Engineer: The target is a lysozyme inhibitor LprI-like N-terminal domain-containing protein from Acinetobacter.

Target sequence: MYLKYWALGLVLALPIQAQAMGYSTDYISCMNAAGTHSASLANCMQSEFSKQDDRLKSLFKQTLDLYSDKEKKAQKKYQKQWLKQRSQQCDKAQKSVSDDYKMKYYNCALKQTVNRANSLEKLTYRL

Starting nanobody: DVQLQASGGGSVQAGGSLRLSCVASQNISSFYAMGWYRQVPGSQRERVALIGRRRIIYAGSVEGRFTISRDNAKNSIYLQMNNLKPEDSAVYYCRANSRDTYWGQGTQVTVSS

The predicted pose of the binder on its target:
């Protein structure tokens, strides 16, 4: 498991940065308890993905509510394409190396979803 | 549950003015958007004006004549309607958005020629 900018921090000590990056504290606790067990890691990622996907949907609705009809049409088109690309890219990631497809899929989908939700959150404060 | 109380409707002659008010039962800073919609019989509600955290959006037909404003201390939004036209006649509804959408009761605006 590669955690790019947590490399210097302890895996057990990501509390405040997880909130700044949008991840829940439950996710951090779940991942710490799972250690290196692939099935347990996958379950943590899947659970957090569900929360972050709901967060993404809510934030997207907020941005749509604050757009003109022309802007809404473009934003809906972009979101539809983005969701399709997330599915395609994360299916490819799960097929690339190993039989741990569930963990690889949800690791990919979770990261993309959190990043998108964070971007939408920043946007809602400019609208 | 959120309550929205709309008021200020009435009858005016074309060219006249009205000011609509909408009072919320809770702190309106908790909403990411509030606005005014209007409906004539047989049509869907249409957005007239919306106020977000930083943006204001008007329907093209009212831009330059209508002004939406917010007063957080009074938990209220307002719609100042100037240079009213007969086509502005409708029932006007206040709306507020958080996780859920809330509607007020309508207030009738009638503009006679």
């Amino acid at each position: 498991m590669y955690l790019k900018y947590w490399a210097l921090g302890l895996v057990l000590a990501l509390p405040i940065q997880a909130q700044a990056m949008g991840y829940s504290t439950d996710y951090i606790s779940c991942m710490n308890a799972a250690g290196t067990h692939s099935a347990s890691l996958a379950n943590c990622m899947q659970s957090e993905f569900s929360k972050q996907d709901d967060r993404l949907k809510s934030l997207f609705k907020q941005t749509l509510d604050l757009y003109s009809d022309k802007e809404k049409k473009a934003q809906k088109k972009y979101q539809k394409q983005w969701l399709k690309q997330r599915s395609q890219q994360c299916d490819k990631a799960q097929k690339s190396v190993s039989d741990d497809y569930k963990m690889k899929y949800y690791n990919c989908a979770l990261k993309q979803t959190v990043n998108r939700a964070n971007s939408l959150e920043k946007l809602t404060y400019r609208l | 549950d959120v309550q929205l109380q709309a008021s200020g409707g009435g009858s005016v002659q074309a060219g006249g003015s009205l000011r609509l008010s909408c009072v919320a039962s809770q702190n309106i800073s908790s909403f990411y958007a509030m606005g005014w919609y209007r409906q004539v019989p047989g049509s869907q509600r249409e957005r007239v004006a919306l106020i977000g955290r930083r943006r204001i959006i008007y329907a093209g037909s009212v831009e330059g004549r209508f002004t939406i404003s917010r007063d957080n201390a009074k938990n209220s939004i307002y719609l100042q309607m100037n240079n009213l036209k007969p086509e502005d006649s409708a029932v006007y509804y206040c709306r507020a958005n958080s996780r859920d959408t809330y509607w007020g009761q309508g207030t009738q605006v009638t503009v006679s020629s």

Analyst: All structures and outcomes here are inferred from computer predictions, not measured.

Engineer: Numbering sequentially along each chain, the first swap is Tyr32→Ile in the binder's CDR1. What does it do?

Analyst: Tyr32 rests against the target's Gln62, Asp65 and Leu66 and hydrogen-bonds to Asp65. The swap is predicted to be harmless but no help, so the starting design remains our template, the best so far. Isoleucine keeps Gln62 and Leu66 and trades Asp65 for target Thr124, which suggests the hydrogen bond is dispensable.

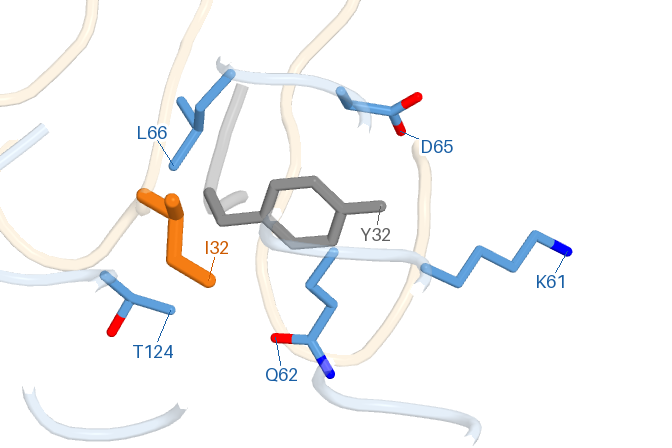
Tyr32→Ile, with the old side chain gray, the new one orange, and target residues including Gln62, Asp65, Leu66 and Thr124 blue. Throughout, dashed lines are the polar contacts of just the one model drawn; the description keeps to bonds found in a majority of the models.

Engineer: What about Asn97→Trp in CDR3?

Analyst: Asn97 only grazes target Asp65. With tryptophan, computed binding goes down, and the model cannot place the binder reliably. The large ring may not fit beside that helix.

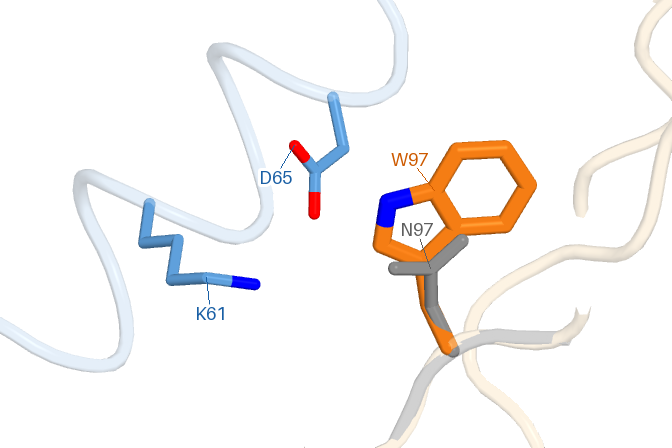
Asn97→Trp laid onto the template's pose, with target Lys61 and Asp65.

Engineer: And Arg55→Ile in CDR2?

Analyst: Arg55 forms a salt bridge with target Glu71 and hydrogen-bonds to the backbone of Leu66. It also lies against the target's last residue, Leu127, and their backbones share a hydrogen bond. Computed binding is about level after the swap, and the template stays. Isoleucine retains only the packing against Leu127, while binder Tyr32 and Arg54 also come to touch that leucine. Nonpolar contact may make up for the lost polar bonds.

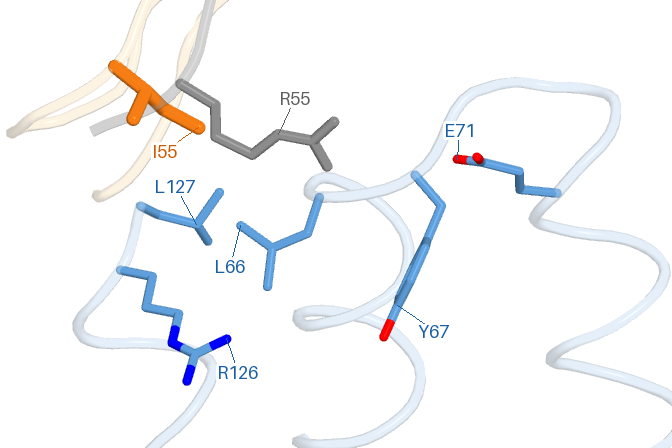
Arg55→Ile, with target Leu66, Glu71 and Leu127.

Engineer: How does the neighboring swap, Arg54→Gln, fare?

Analyst: Arg54 hydrogen-bonds to the backbone of target Tyr125, leans on Arg126 and pairs backbones with Leu127. The modelled interface deteriorates, leaving no dependable pose. Glutamine is polar but shorter and uncharged, so arginine's reach or charge may matter at this end of the target.

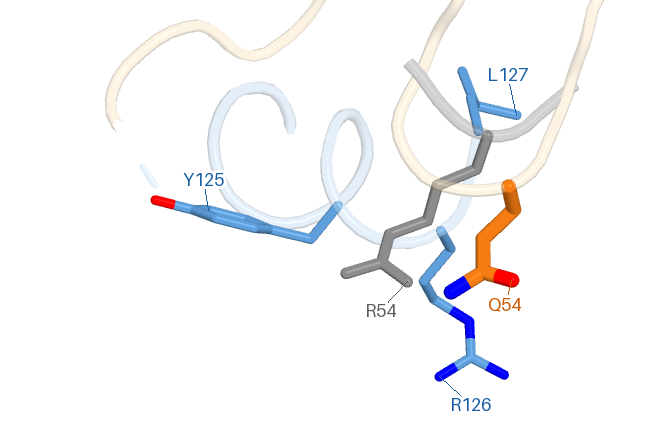
Arg54→Gln, with target Tyr125, Arg126 and Leu127.

Engineer: What happens with Thr101→Glu in CDR3?

Analyst: Thr101 makes only glancing contact with target Lys61. The swap is computed to be neutral and is not kept. Glutamate forms a salt bridge with Lys61, while binder Tyr32 gains packing but loses its hydrogen bond to target Asp65. These changes may cancel, and surface salt bridges often add little because water competes for the charges.

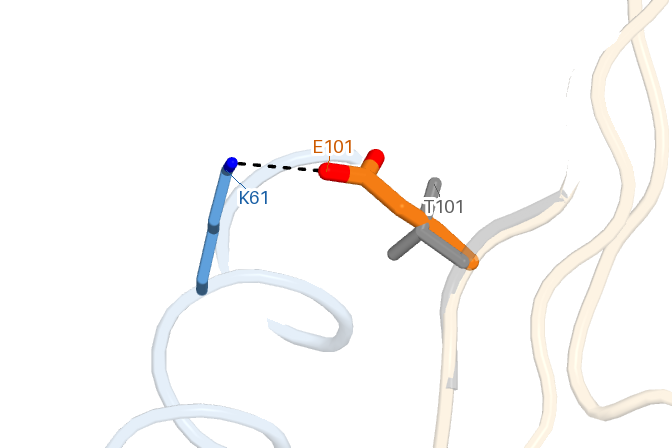
Thr101→Glu beside target Lys61, with the old binder laid onto the new pose.

Engineer: What about Arg55→Tyr?

Analyst: This removes the arginine's contacts with target Leu66, Glu71 and Leu127. The mutant is far less likely to bind, by the model, and its placement is uncertain. Isoleucine was tolerated without the salt bridge, so the bulky, rigid ring is the likelier problem.

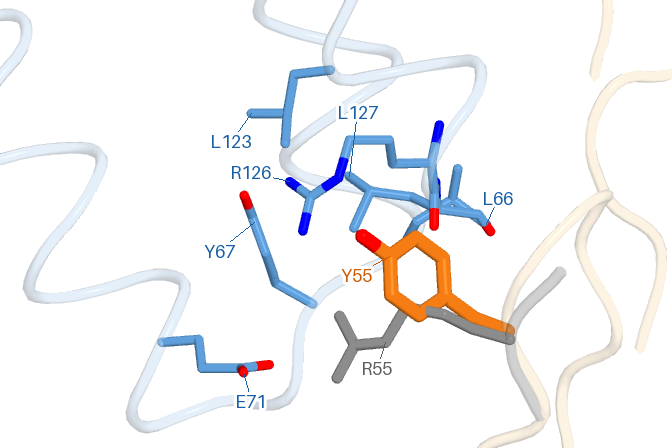
Arg55→Tyr laid onto the template's pose, with target Leu66, Tyr67, Glu71 and Leu127.

Engineer: And Ala33→Gly in CDR1?

Analyst: Ala33 just brushes target Leu66. Glycine is predicted to be very harmful, and no clear pose emerges. So slight a contact hardly explains the loss, though glycine's flexibility might unsettle the loop.

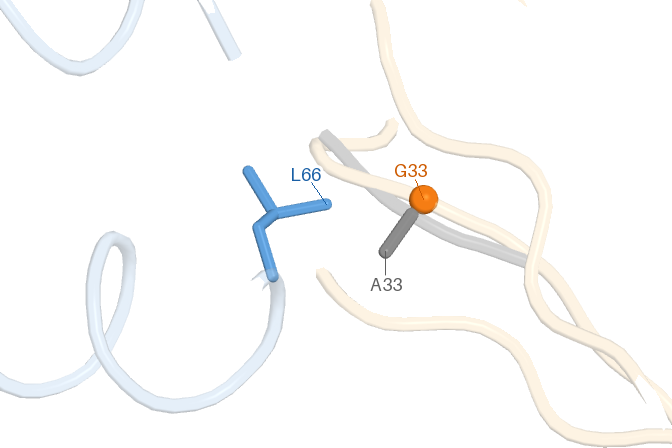
Ala33→Gly laid onto the template's pose, with target Leu66.

Engineer: What does Arg55→Asp do?

Analyst: The arginine pairs with target Glu71 and lies along Leu127. Computed binding goes down sharply, with no trustworthy pose. Aspartate would put a negative charge near Glu71 and offer little nonpolar surface to Leu127, and either could contribute.

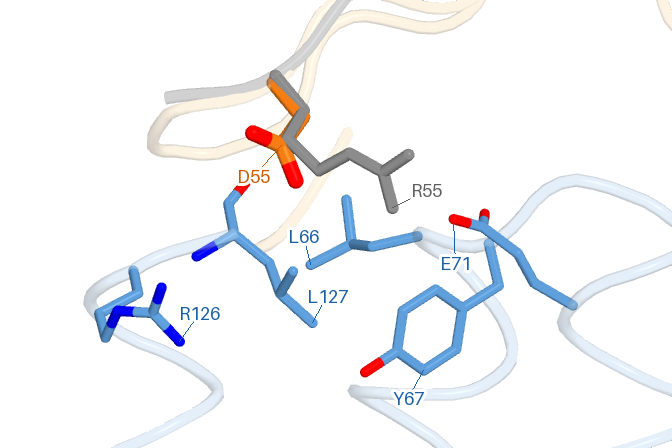
Arg55→Asp laid onto the template's pose, with target Leu66, Glu71 and Leu127.

Engineer: And the uncharged counterpart, Arg55→Asn?

Analyst: The same contacts with target Leu66, Glu71 and Leu127 are at stake. Asparagine is computed to be unfavorable, though less so than aspartate, and the pose is again unresolved. Charge repulsion therefore seems only part of the story. A short polar side chain probably cannot cover Leu127 as arginine or isoleucine can.

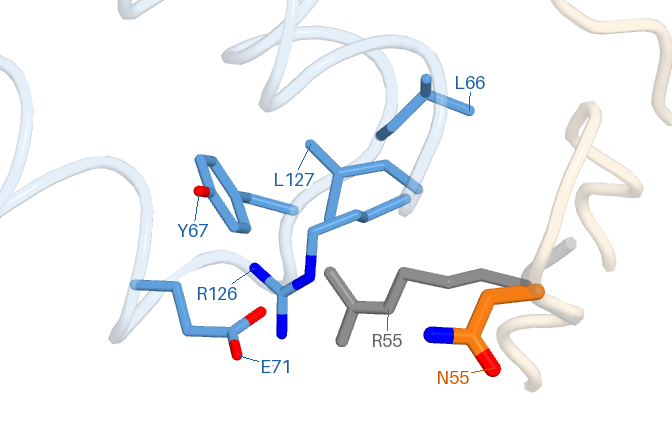
Arg55→Asn laid onto the template's pose, with target Leu66, Glu71 and Leu127.

Engineer: How about Arg54→Leu?

Analyst: Arg54 runs along target Tyr125, Arg126 and Leu127. With leucine the modelled interface deteriorates badly, and the binder finds no convincing position. Leucine lacks arginine's charge and, unlike glutamine, cannot hydrogen-bond through its side chain, which may explain the larger loss.

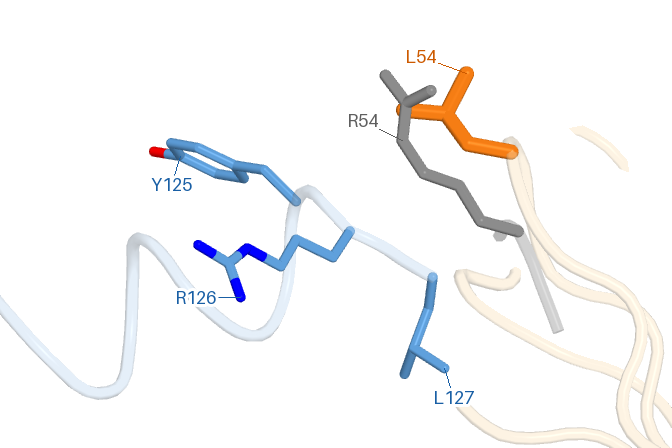
Arg54→Leu, with target Tyr125, Arg126 and Leu127.

Engineer: What happens with Thr101→Tyr?

Analyst: The threonine scarcely reaches target Lys61. Computed binding goes up, and this mutant becomes the template. Tyrosine lies against target Lys61 and Gln62 and hydrogen-bonds to Asp65. Binder Leu50 also settles against Asp65 and Leu66, although binder Tyr32 and Arg47 each lose a hydrogen bond. The ring probably helps by covering more of the helix than threonine or glutamate does.

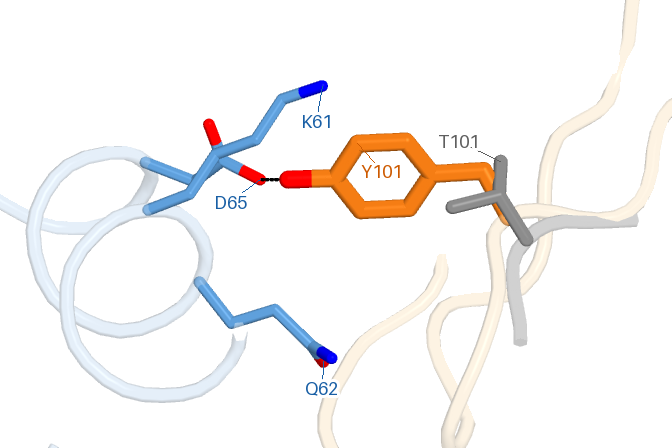
Thr101→Tyr beside target Lys61, Gln62 and Asp65, with the old binder laid onto the new pose.

Engineer: On that template, what does Leu50→Phe in CDR2 do?

Analyst: Leu50 now touches target Asp65 and Leu66. The modelled interface improves, so Phe50 joins Tyr101 in the template. Phenylalanine itself touches only Asp65, but the binder's framework residues Tyr37 and Arg47 now press against that aspartate too, and Tyr37 hydrogen-bonds to it. The benefit may be indirect, with the larger ring seating its neighbors around Asp65.

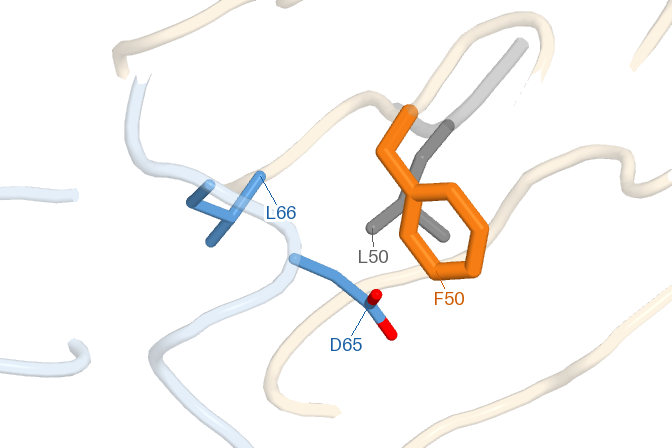
Leu50→Phe, with target Asp65 and Leu66.

Engineer: And Asn97→Tyr?

Analyst: In this template, Asn97 hydrogen-bonds to target Asp65 and the backbone of Gln62. Tyrosine is computed to be strongly unfavorable, and the model settles on no reliable arrangement. Its hydroxyl probably sits too far out to replace the bonds of the compact amide.

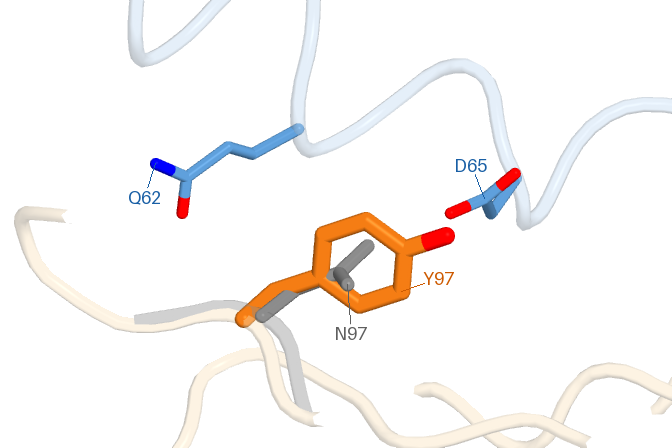
Asn97→Tyr laid onto the template's pose, with target Gln62 and Asp65.

Engineer: What about Tyr32→Phe?

Analyst: Tyr32 currently contacts target Leu59, Gln62 and Thr124, with no hydrogen bond to Asp65. Removing its hydroxyl is predicted to be helpful, and Phe32 enters the template. The ring nestles among target Gln62, Thr63, Leu66 and Thr124, although two hydrogen bonds are lost elsewhere. This partly nonpolar patch may prefer a ring with no hydroxyl to bury. Isoleucine brought no gain, perhaps because it is smaller, but that was on a different template.

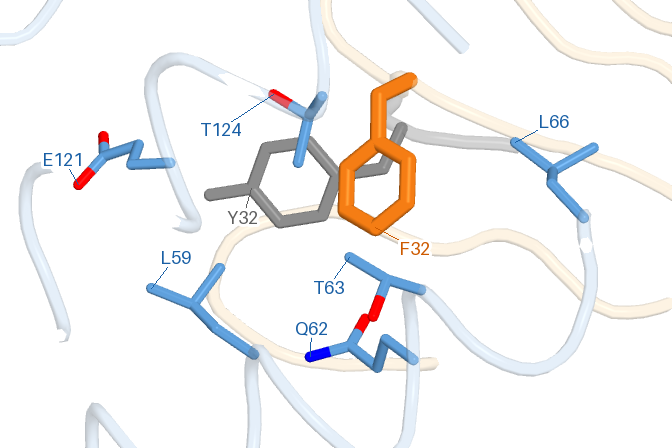
Tyr32→Phe, with target Leu59, Gln62, Thr63, Leu66 and Thr124.

Engineer: With Phe32 in place, how does Asn97→Tyr fare?

Analyst: Asn97 still hydrogen-bonds to target Asp65 and the Gln62 backbone, and now also rests against Gln62. Computed binding goes down steeply, again without a credible pose. The site still appears too tight for a ring.

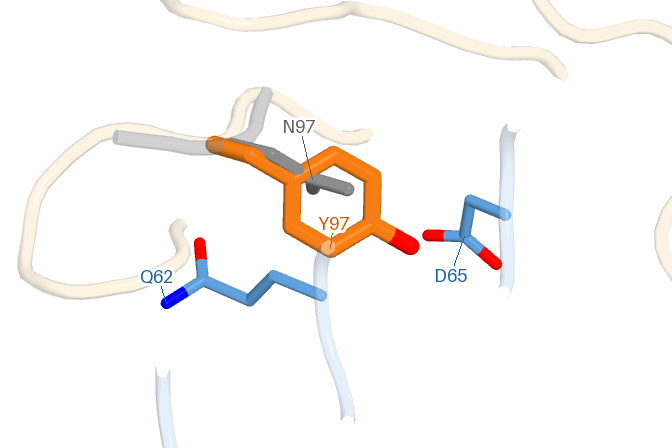
Asn97→Tyr overlaid on the template's pose, beside target Gln62 and Asp65.

Engineer: What does the reversal Phe50→Leu do?

Analyst: Phe50 sits against target Asp65. By the model, the mutant is much less likely to bind, so Phe50 stays. Leucine touches Asp65 and Leu66, and binder Tyr101 regains some contacts. However, binder Phe32 loses target Thr63 and Leu66, and binder Tyr37 loses its hydrogen bond to Asp65. This supports the idea that Phe50 positions its neighbors.

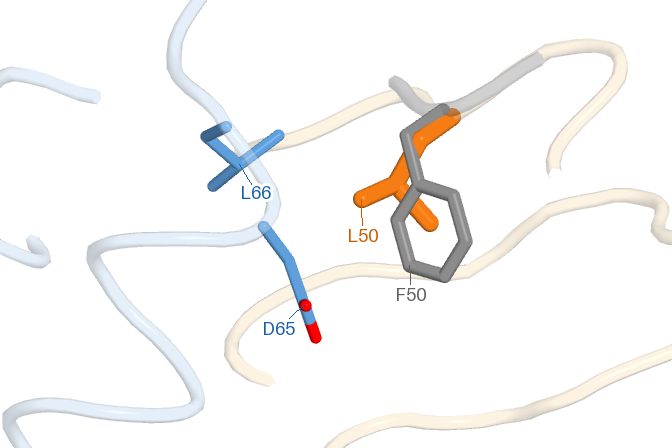
Phe50→Leu, with target Asp65 and Leu66.

Engineer: And Arg54→Leu on this template?

Analyst: Here Arg54 leans on target Arg126 and pairs backbones with Leu127. The swap is predicted to be very harmful. The binder adopts a different pose, with leucine against target Met21, Asn118 and Lys122 and its backbone hydrogen-bonded to Tyr125. Arginine seems to help hold the loop at the target's C-terminal end, and the new contacts apparently do not compensate.

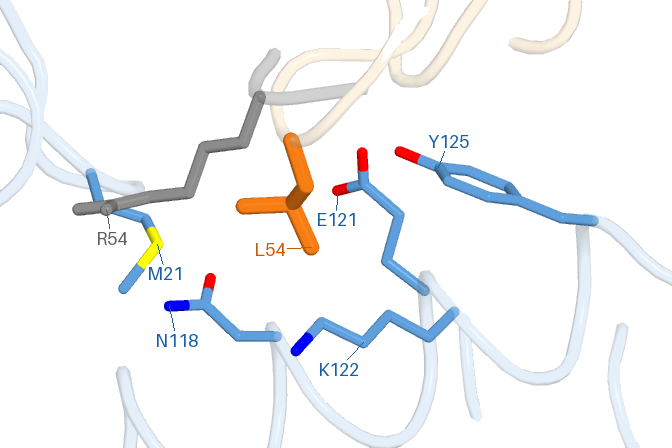
Arg54→Leu beside target Met21, Asn118, Lys122 and Tyr125, with the old binder laid onto the new pose.

Engineer: What about Asn97→Trp here?

Analyst: The asparagine has its hydrogen bonds to target Asp65 and the Gln62 backbone. The modelled interface deteriorates severely, and the binder's position becomes uncertain. Like tyrosine, tryptophan probably crowds the helix and disrupts those bonds.

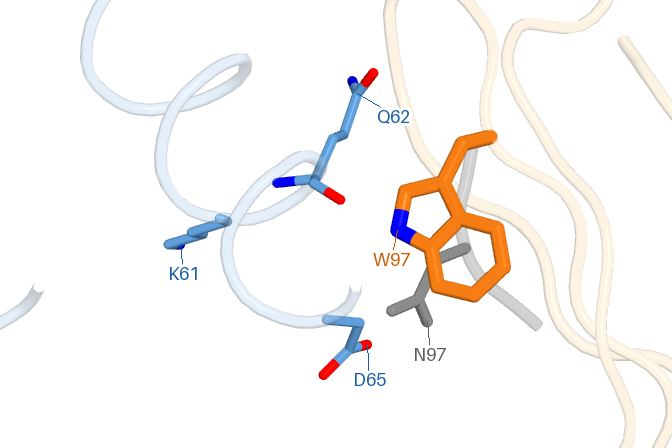
Asn97→Trp, with target Lys61, Gln62 and Asp65.

Engineer: Which design comes out best overall?

Analyst: The template carrying Tyr32→Phe/Leu50→Phe/Thr101→Tyr. By the model, it is far more likely to bind than the starting design, although confidence in its interface is only moderate.

Final sequence: DVQLQASGGGSVQAGGSLRLSCVASQNISSFFAMGWYRQVPGSQRERVAFIGRRRIIYAGSVEGRFTISRDNAKNSIYLQMNNLKPEDSAVYYCRANSRDYYWGQGTQVTVSS

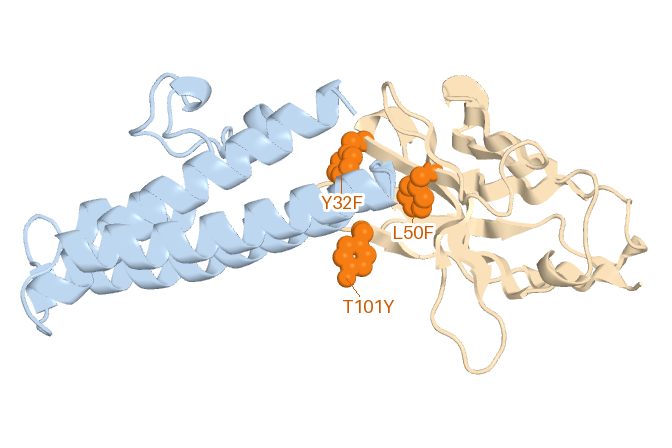
The whole final complex, with the target pale blue, the binder pale orange and the side chains that differ from the start as orange spheres.

Engineer: So what does this target want from a binder?

Analyst: The predictions favor a binder that engages both the helix around target Gln62, Asp65 and Leu66 and the chain's end, from Thr124 to Leu127. Along the helix they favor aromatic residues at three binder positions: Phe32 between target Leu66 and Thr124, Phe50 against Asp65, and Tyr101 against Gln62. Polar binder residues surround Asp65, with hydrogen bonds from Tyr37 and Asn97, a salt bridge from Arg95, and Arg47 bonding to the backbone there.

At the chain's end, binder Arg53, Arg54 and Arg55 make backbone hydrogen bonds with target Leu127. Position 54 favors arginine over glutamine or leucine. Position 55 accepts arginine or isoleucine, apparently needing an aliphatic stretch against Leu127 more than a salt bridge.

The predictions argue against large rings at binder position 97, glycine at 33, a return to leucine at 50, and tyrosine, aspartate or asparagine at 55.